# Designing a minibinder against hydrogenase 2 maturation protease

A helical phenylalanine, flanked by an arginine and a leucine, marks this site on hydrogenase 2 maturation protease from Kiritimatiellales. Our 68-residue minibinder meets the target with a helix, several strands and their loops. None of these binders has been made or tested; all structures and binding effects are computed.

Target: MIAEQRKRIAVVGMGNLLMSDDGVGVHVLHELQKRGLKGVELIDAGTAVIHTADCLRGADHIVVVDAFKAGRKPGTVYLISGDDIFENDYTLSVHSLGLKTALRFLEPGEDMMDWTLVGVEPATLEHGMELSDAVREAVEGAVRTVENLIEEWQA

Starting binder: MDEFRVRYRLRLSDGREADAELVIEKVPDGWTMAHKNLDKGSQPKAPITEEEAIEIAAFVRAAMEARR

The two are predicted to dock like this:
């Protein structure tokens, strides 16, 4: 049986820590690592998207955390399903687009893998090793959003 | 490689099916990638590096060959 006893949940933090708010997904992942979560794979992908994708084979639920520019104020936290990403003209980061591509082809067949994007609106994507104030303040909200998804799947 | 195209069928979580095409192509200022929903509008093109284009195309090519 495929999902006989326990769901396999993975959280992937993506982005470049050297490009200011583009690193927000990795910052959120690092905060999640401090929380002592049980039954969840926490994956620091950084910019190594294709190598990360292969680790996700057979996952039941995937959460991707990344910068996501959709025109709201910096620090806005988005929750977007894989279906919505496929059906809408969202502008994904190169990291998220690469992972979307990999997830489509990772498993045989036509069914979309169950993935969700937790996106954070960036203020700046210039070179820099620190999050902007607005995005830094959003990290806890993004962490809670991820935690809520995990709690629902483990219930 | 100047271009990589793969048509695929996708079943959404609500059971709907869509035909799409992955397009990775060289353009004057580098490379772009898009997933075109052939039943609806296309997704926007995103700029990618040459290394990303090669890596992603190789991944998809290998995955499709393994399905034979």
């Amino acid at each position: 049986m495929i999902a006989e006893q326990r769901k396999r949940i993975a959280v992937v933090g993506m982005g470049n820590l050297l490009m200011s708010d583009d690193g927000v997904g990795v910052h959120v992942l690092h905060e999640l690592q401090k929380r002592g979560l049980k039954g969840v794979e926490l994956i620091d992908a950084g910019t190594a998207v294709i190598h990360t994708a292969d680790c996700l084979r057979g996952a039941d639920h995937i959460v991707v955390v990344d910068a996501f520019k959709a025109g709201r104020k910096p620090g806005t936290v988005y929750l977007i399903s894989g279906d919505d990403i496929f059906e809408n003209d969202y502008t994904l980061s190169v990291h998220s687009l690469g992972l979307k591509t990999a997830l489509r082809f990772l498993e045989p067949g036509e069914d979309m893998m169950d993935w969700t994007l937790v996106g954070v609106e960036p203020a700046t994507l210039e070179h820099g090793m620190e999050l902007s104030d607005a995005v830094r303040e959003a990290v806890e909200g993004a962490v809670r959003t991820v935690e809520n998804l995990i709690e629902e799947w483990q219930a | 490689m100047d271009e990589f195209r793969v048509r695929y069928r996708l079943r959404l979580s609500d059971g709907r099916e869509a035909d799409a095409e992955l397009v990775i192509e060289k353009v004057p200022d580098g490379w772009t990638m898009a997933h075109k929903n052939l039943d609806k509008g296309s997704q926007p093109k995103a700029p990618i590096t040459e290394e990303e284009a090669i890596e992603i195309a190789a991944f998809v090519r290998a995955a499709m060959e393994a399905r034979r």

Each design edits the binder's running best and is compared with it. The starting binder holds that role first.

## The binder's helix

Could I56T/V60L cost the binder some of its grip?

Prediction: Yes, the grip loosens greatly, and no reliable pose emerges. Binder Ile56 lies against target Ile50 and Thr101, and binder Val60 against target Phe105. Threonine offers less nonpolar surface and leucine needs more room, so either could be responsible.

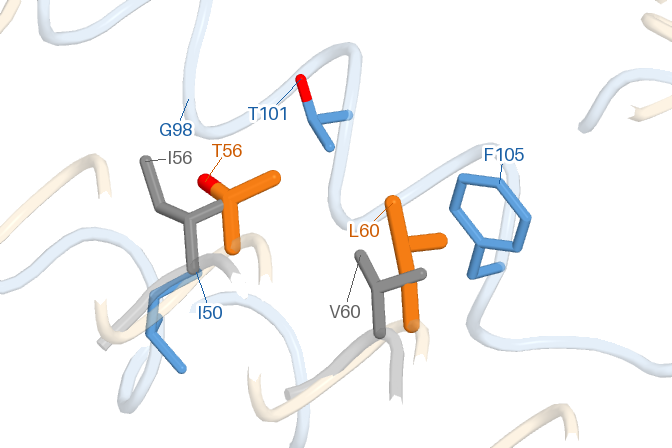
I56T/V60L overlaid on the earlier pose near target Ile50, Thr101 and Phe105, with old side chains gray, new ones orange and target residues blue. These views use one predicted model apiece and draw its polar contacts as dashes; the description keeps to bonds found in a majority of the models.

Does E55W make the binder stick better?

Prediction: No, binding worsens. Like the glutamate, the tryptophan touches target Ile50, and it adds Val49. However, neighbouring binder Ile56 loses Ile50, suggesting that the ring disturbs existing packing.

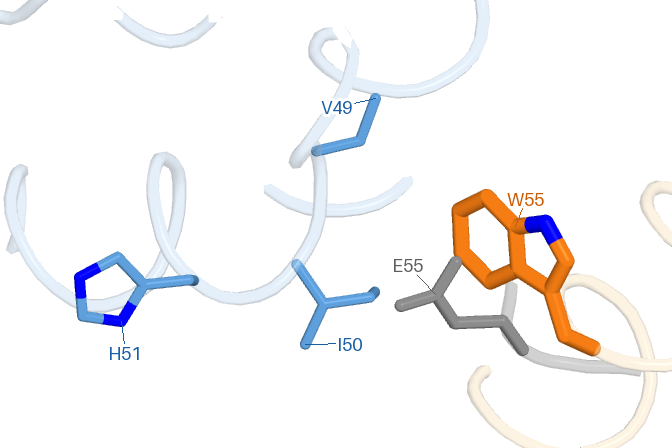
E55W beside target Val49, Ile50 and His51.

Should I56W be avoided?

Prediction: Yes, binding drops sharply, with no dependable placement on the target. Tryptophan's fused rings may be too bulky for the space that isoleucine occupies by target Ile50 and Thr101.

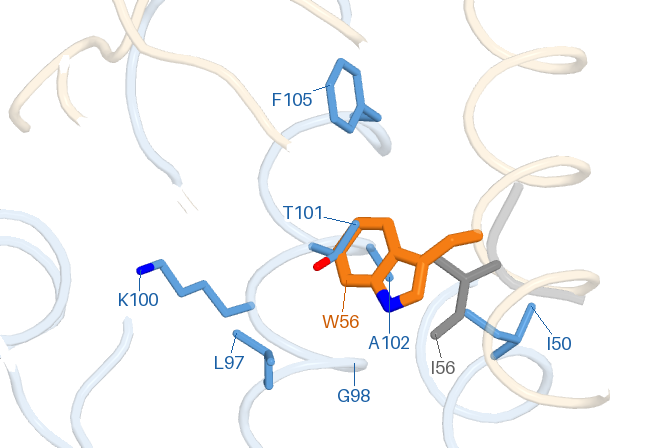
I56W overlaid on the earlier pose near target Ile50, Gly98 and Thr101.

## Strands and loops along the target's helices

How does affinity change with L10M?

Prediction: It falls. On the binder's first strand, methionine keeps leucine's contacts with target Phe86 and Met112 and reaches Arg104, while binder Val6 loses target Phe105. A long nonpolar chain may be a poor neighbour for that arginine.

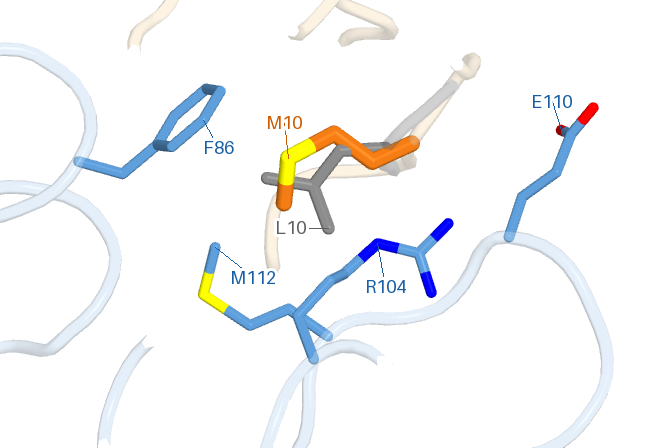
L10M among target Phe86, Arg104 and Met112.

Could P44L/E52P weaken the binder's hold?

Prediction: No, the hold stays about the same, and the running best is retained. Binder loop position 44 trades target Asp89 for Ile85, Phe86, Tyr90 and Lys100, while helix position 52 loses a marginal contact with target Val94. Binder Arg11 loses its bonds to target Glu110, perhaps offsetting the new packing.

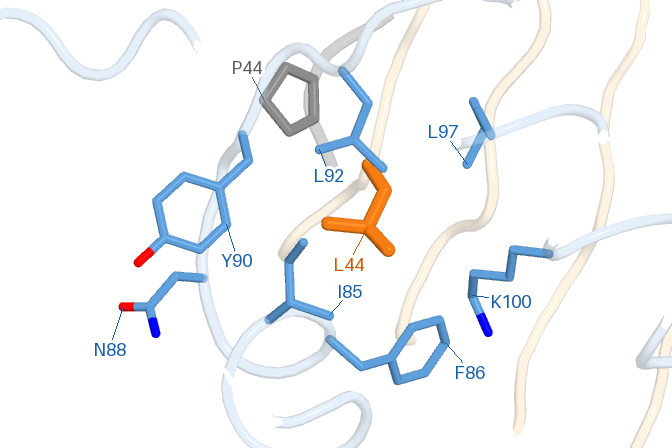
P44L, with the old binder overlaid on the new pose, near target Ile85, Phe86 and Tyr90.

Would L22A improve binding?

Prediction: No, binding becomes much worse, and the pose is uncertain. Leucine on the binder's second strand rests against target Thr101. Alanine probably leaves a gap there, and may also weaken the binder's own core.

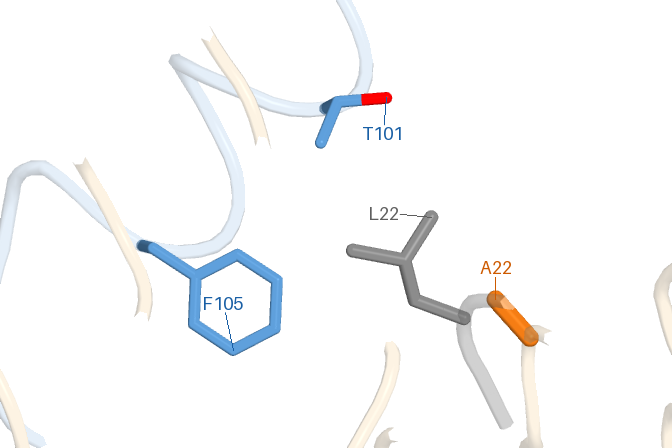
L22A overlaid on the earlier pose near target Thr101 and Phe105.

Is R9K/Q43L/M64L a combination to avoid?

Prediction: Yes, binding drops steeply, leaving no trustworthy pose. Binder Arg9 touches target Glu110, Gln43 hydrogen-bonds to the backbone of target Phe86, and Met64 meets target Phe105. Leucine cannot make glutamine's side-chain bond, but the three effects cannot be separated.

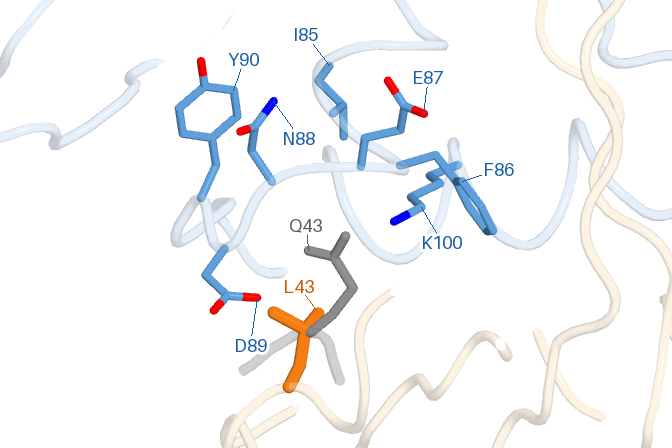
Q43L overlaid on the earlier pose near target Phe86, Glu87 and Asp89.

What happens to affinity with Y8W/A46G?

Prediction: It falls a long way, and no convincing complex forms. Binder Tyr8 lies against target Arg104 and Phe105, while Ala46 grazes target Leu97. Tryptophan might crowd the first spot, or glycine might loosen the binder's fourth strand.

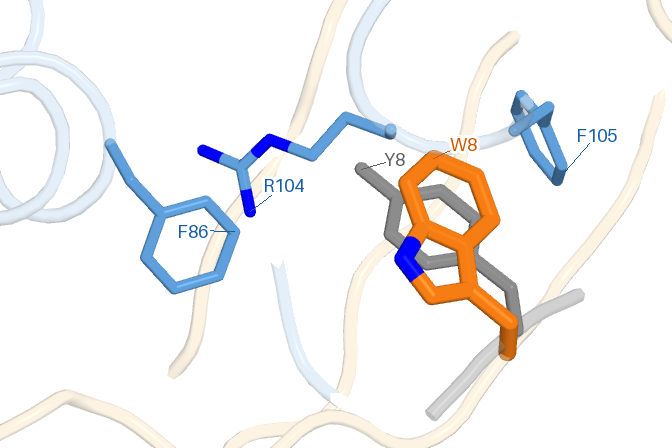
Y8W near target Phe86, Arg104 and Phe105.

## The target's acidic loop and nearby surface

Could Y8F/R11K/E52R cost the binder some grip?

Prediction: Yes, a great deal, and its placement becomes uncertain. The edits remove binder Tyr8's hydroxyl, reverse a charge near target Val94, and replace binder Arg11, which forms salt bridges with target Glu110 and Asp111. Lysine keeps the charge but has fewer hydrogen-bond donors, one possible cause among several.

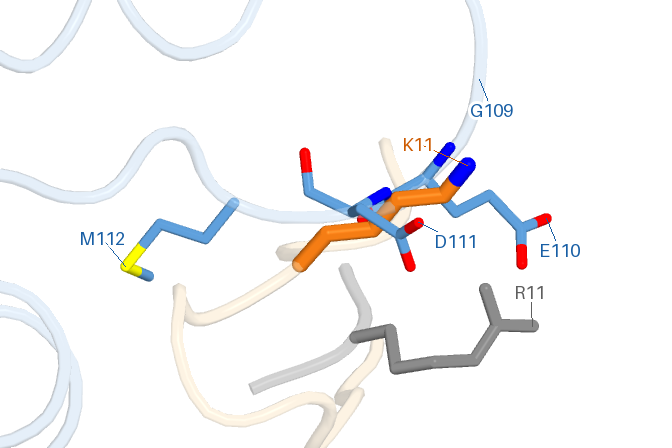
R11K overlaid on the earlier pose near target Glu110, Asp111 and Met112.

Does R11Y/M64E help the binder stick?

Prediction: No, binding worsens. Tyrosine touches target Asp111 but lacks arginine's salt bridges, and the backbone bonds to target Glu110 and Met112 disappear. Binder Glu64 still meets target Phe105, now placing a charge beside a nonpolar ring. Both edits may contribute.

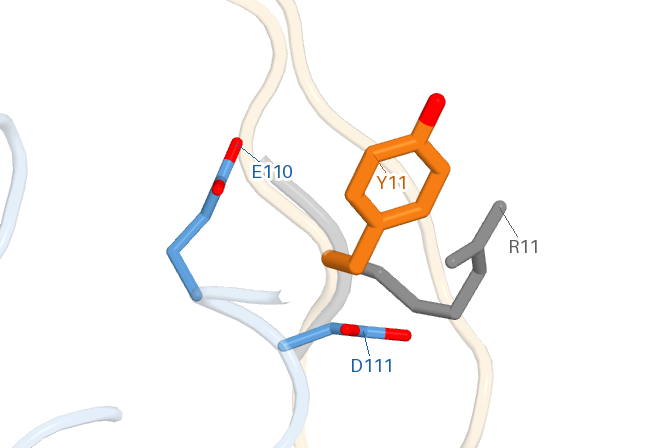
R11Y beside target Glu110 and Asp111.

Should we steer clear of H35F/F59Q?

Prediction: Yes, binding drops heavily, without a credible pose. Binder His35 hydrogen-bonds to target Thr101, which phenylalanine's ring cannot do. Binder Phe59 sits against target Ile50, Ala102 and Leu106, a greasy patch that probably suits glutamine poorly.

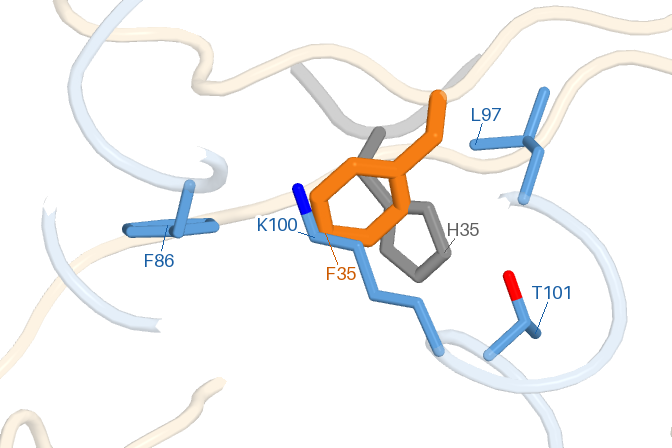
H35F near target Leu97, Lys100 and Thr101.

How does affinity respond to R11K/R16N?

Prediction: It declines. Binder Lys11 merely touches target Glu110, losing arginine's salt bridges and backbone bonds. Binder Asn16 gives up the salt bridge to target Glu87. Weaker pairing with these acids is a plausible explanation.

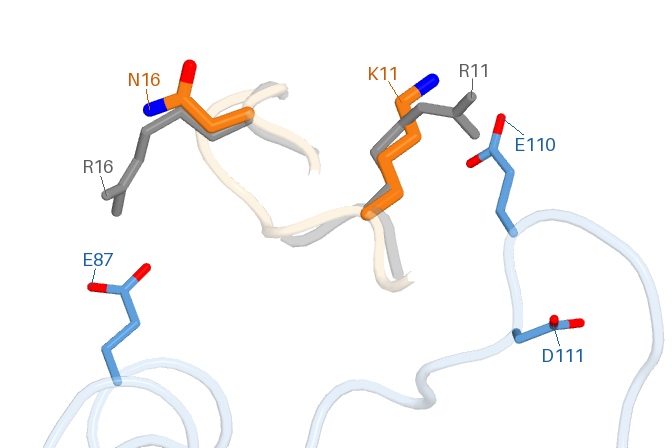
R11K/R16N near target Glu87, Glu110 and Asp111.

## Around target Phe86

Could S13N/A18K/S42T loosen the grip?

Prediction: No, the grip tightens, and this design becomes the running best. Binder Asn13 keeps serine's hydrogen bonds to target Asp83, and Thr42, like serine, only brushes target Asp89. Binder Lys18 retains contact with target Phe86 and adds a salt bridge to Glu87. Its long stem and charged tip seem suited to that pair, though its effect is not isolated.

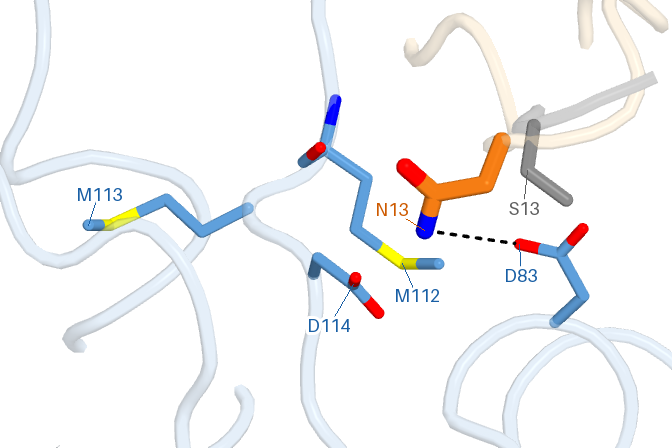
S13N near target Asp83, Met112 and Asp114.

Would A20W/K40N/E55H strengthen binding?

Prediction: No, binding weakens. Binder Trp20 touches target Phe86 as alanine does, but binder Leu12 and Lys18 lose that ring, possibly through crowding. Binder Asn40 drops lysine's hydrogen bond to the backbone of target Glu87, and His55 keeps only faint contact with target Ile50.

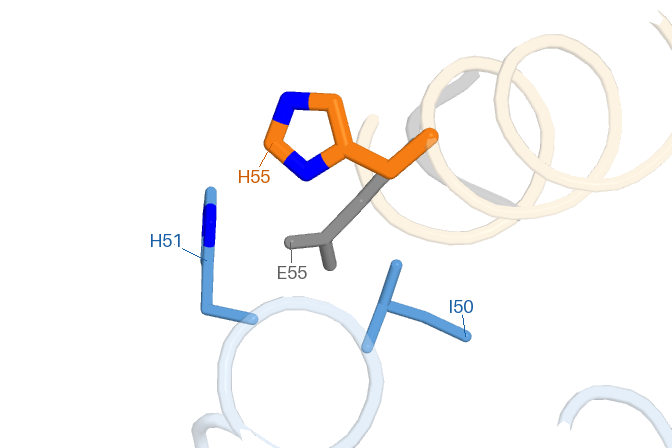
E55H beside target Ile50 and His51.

Should L10A be avoided?

Prediction: No, it boosts binding and joins the running best. Alanine keeps target Phe86 but releases Arg104 and Met112. Binder Leu22 gains target Phe105 and His35 gains target Leu97, although binder Arg11 loses its backbone bonds. A shorter side chain may let the sheet settle more comfortably.

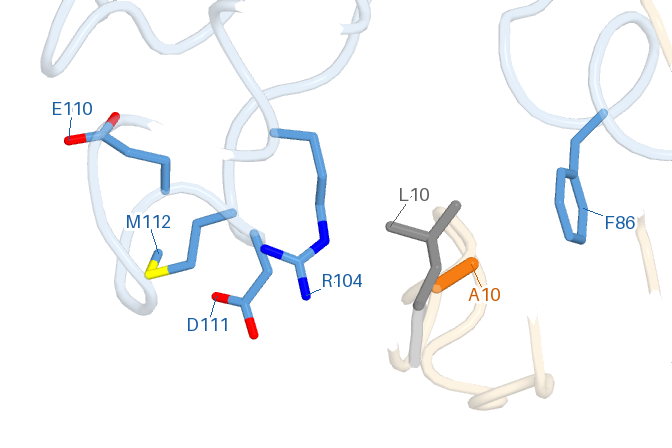
L10A near target Phe86, Arg104 and Met112.

## The binder's first and fourth strands

What does A46L do to affinity?

Prediction: Affinity falls steeply. Leucine keeps alanine's contact with target Leu97 and adds Val94, but binder Leu22, His35 and Asn37 lose target Phe105, Leu97 and Phe86, respectively. The extra bulk may wedge the sheet out of position.

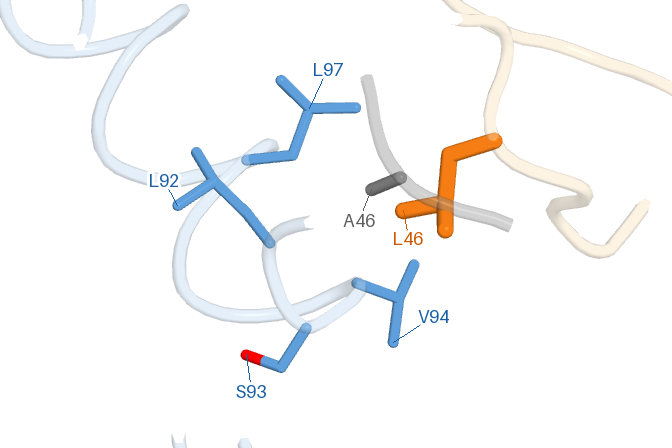
A46L near target Leu92, Val94 and Leu97.

Could Y8N/K40S weaken the hold?

Prediction: Yes, by a wide margin. Binder Asn8 still meets target Arg104 and Phe105, but offers no aromatic face. Binder Ser40 hydrogen-bonds to target Asp89 instead of the Glu87 backbone. Losing the ring may matter, though the loop edit could share the blame.

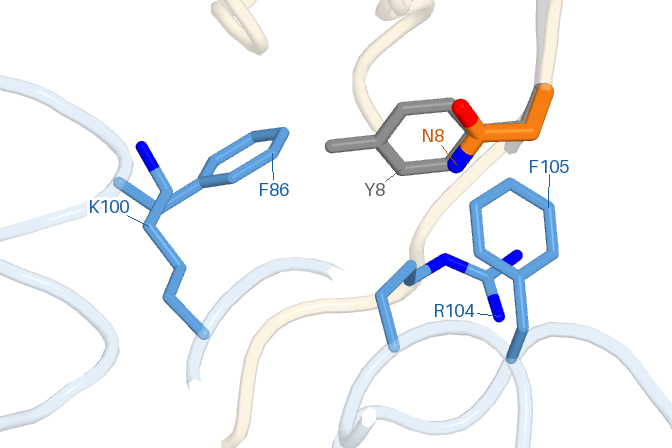
Y8N near target Phe86, Arg104 and Phe105.

Does K45T/I56Y make the binder stick better?

Prediction: Yes, binding improves, and both edits enter the running best. Binder Thr45 preserves the backbone bonds to target Tyr90 and Leu92, and threonine generally favors strands. Binder Ile56, by now only skimming target Val94 and Thr101, gives way to a tyrosine that rests on target Ile50, Gly98 and Thr101. A single ring may fit where tryptophan seemed too large, though the surrounding binder has also changed.

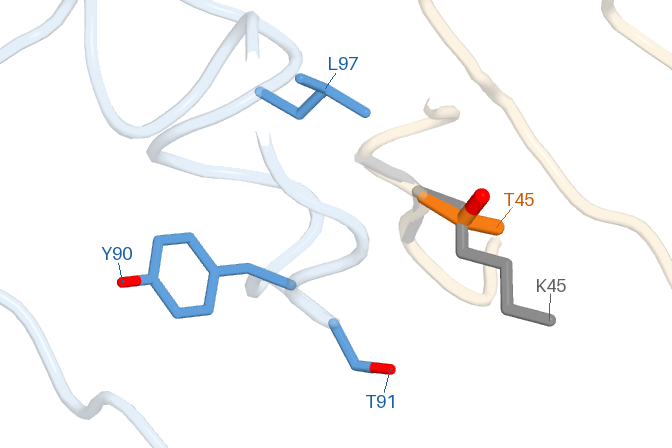
K45T beside target Tyr90, Thr91 and Leu97.

Is A10D/N37E best avoided?

Prediction: No, it boosts binding and becomes the running best. Binder Asp10 exchanges contact with target Phe86 for salt bridges to Lys100 and Arg104, while binder Glu37 touches Phe86 as asparagine does. Binder Arg11 also regains bonds to target Glu110 and Asp111. A short acid seems well matched to the basic pair, but the two edits share the result.

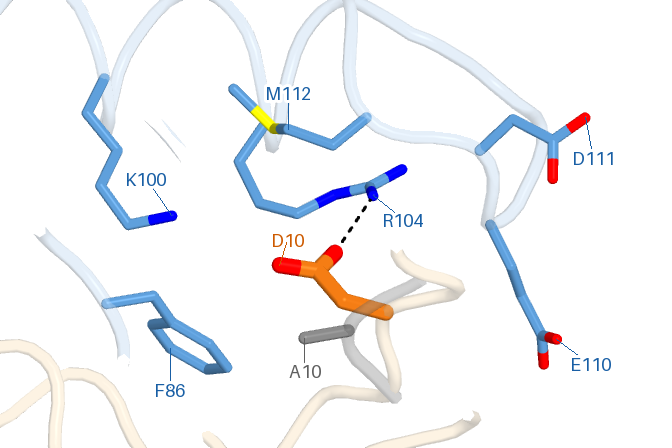
A10D near target Phe86, Lys100 and Arg104.

## What this target wants from a binder

The best design overall carries L10D/S13N/A18K/N37E/S42T/K45T/I56Y. It is predicted to bind far better than the starting binder, with a confidently modelled interface.

Final binder: MDEFRVRYRDRLNDGREKDAELVIEKVPDGWTMAHKELDKGTQPTAPITEEEAIEYAAFVRAAMEARR

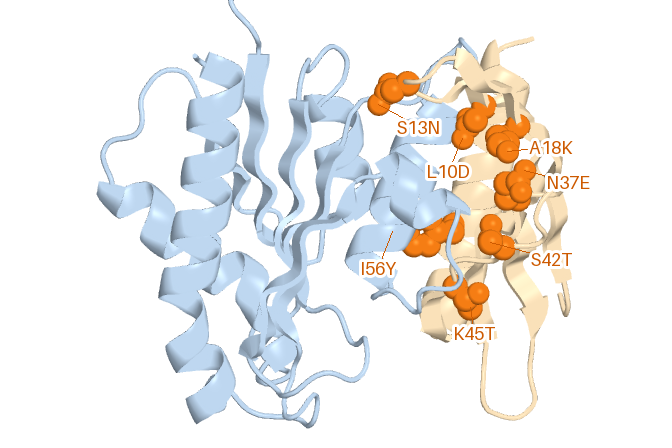
The final complex, with the target pale blue, the binder pale orange and side chains that differ from the start as orange spheres.

The predictions favor nonpolar cover for target Phe105, supplied by binder Val6, Tyr8, Leu22, Val60, Ala63 and Met64. Binder Tyr56 and Phe59 place rings against target Ile50, and His35 hydrogen-bonds to target Thr101.

Around that core, they favor complementary charges: binder Asp10 facing target Lys100 and Arg104, binder Arg11 at the Glu110–Asp111 loop, and binder Arg16 and Lys18 beside target Glu87. Backbone bonds from binder position 45 to target Tyr90 and Leu92 secure one edge. Several of these preferences rest on grouped edits and remain tentative.

The clearest things to avoid, on these predictions, are methionine at binder position 10, alanine at 22, leucine at 46 and tryptophan at 55 or 56. Every design replacing binder Tyr8 or Arg11 also fares worse, though always with other edits present. Here, an added contact is no guarantee of better predicted binding, especially when neighbouring residues lose theirs.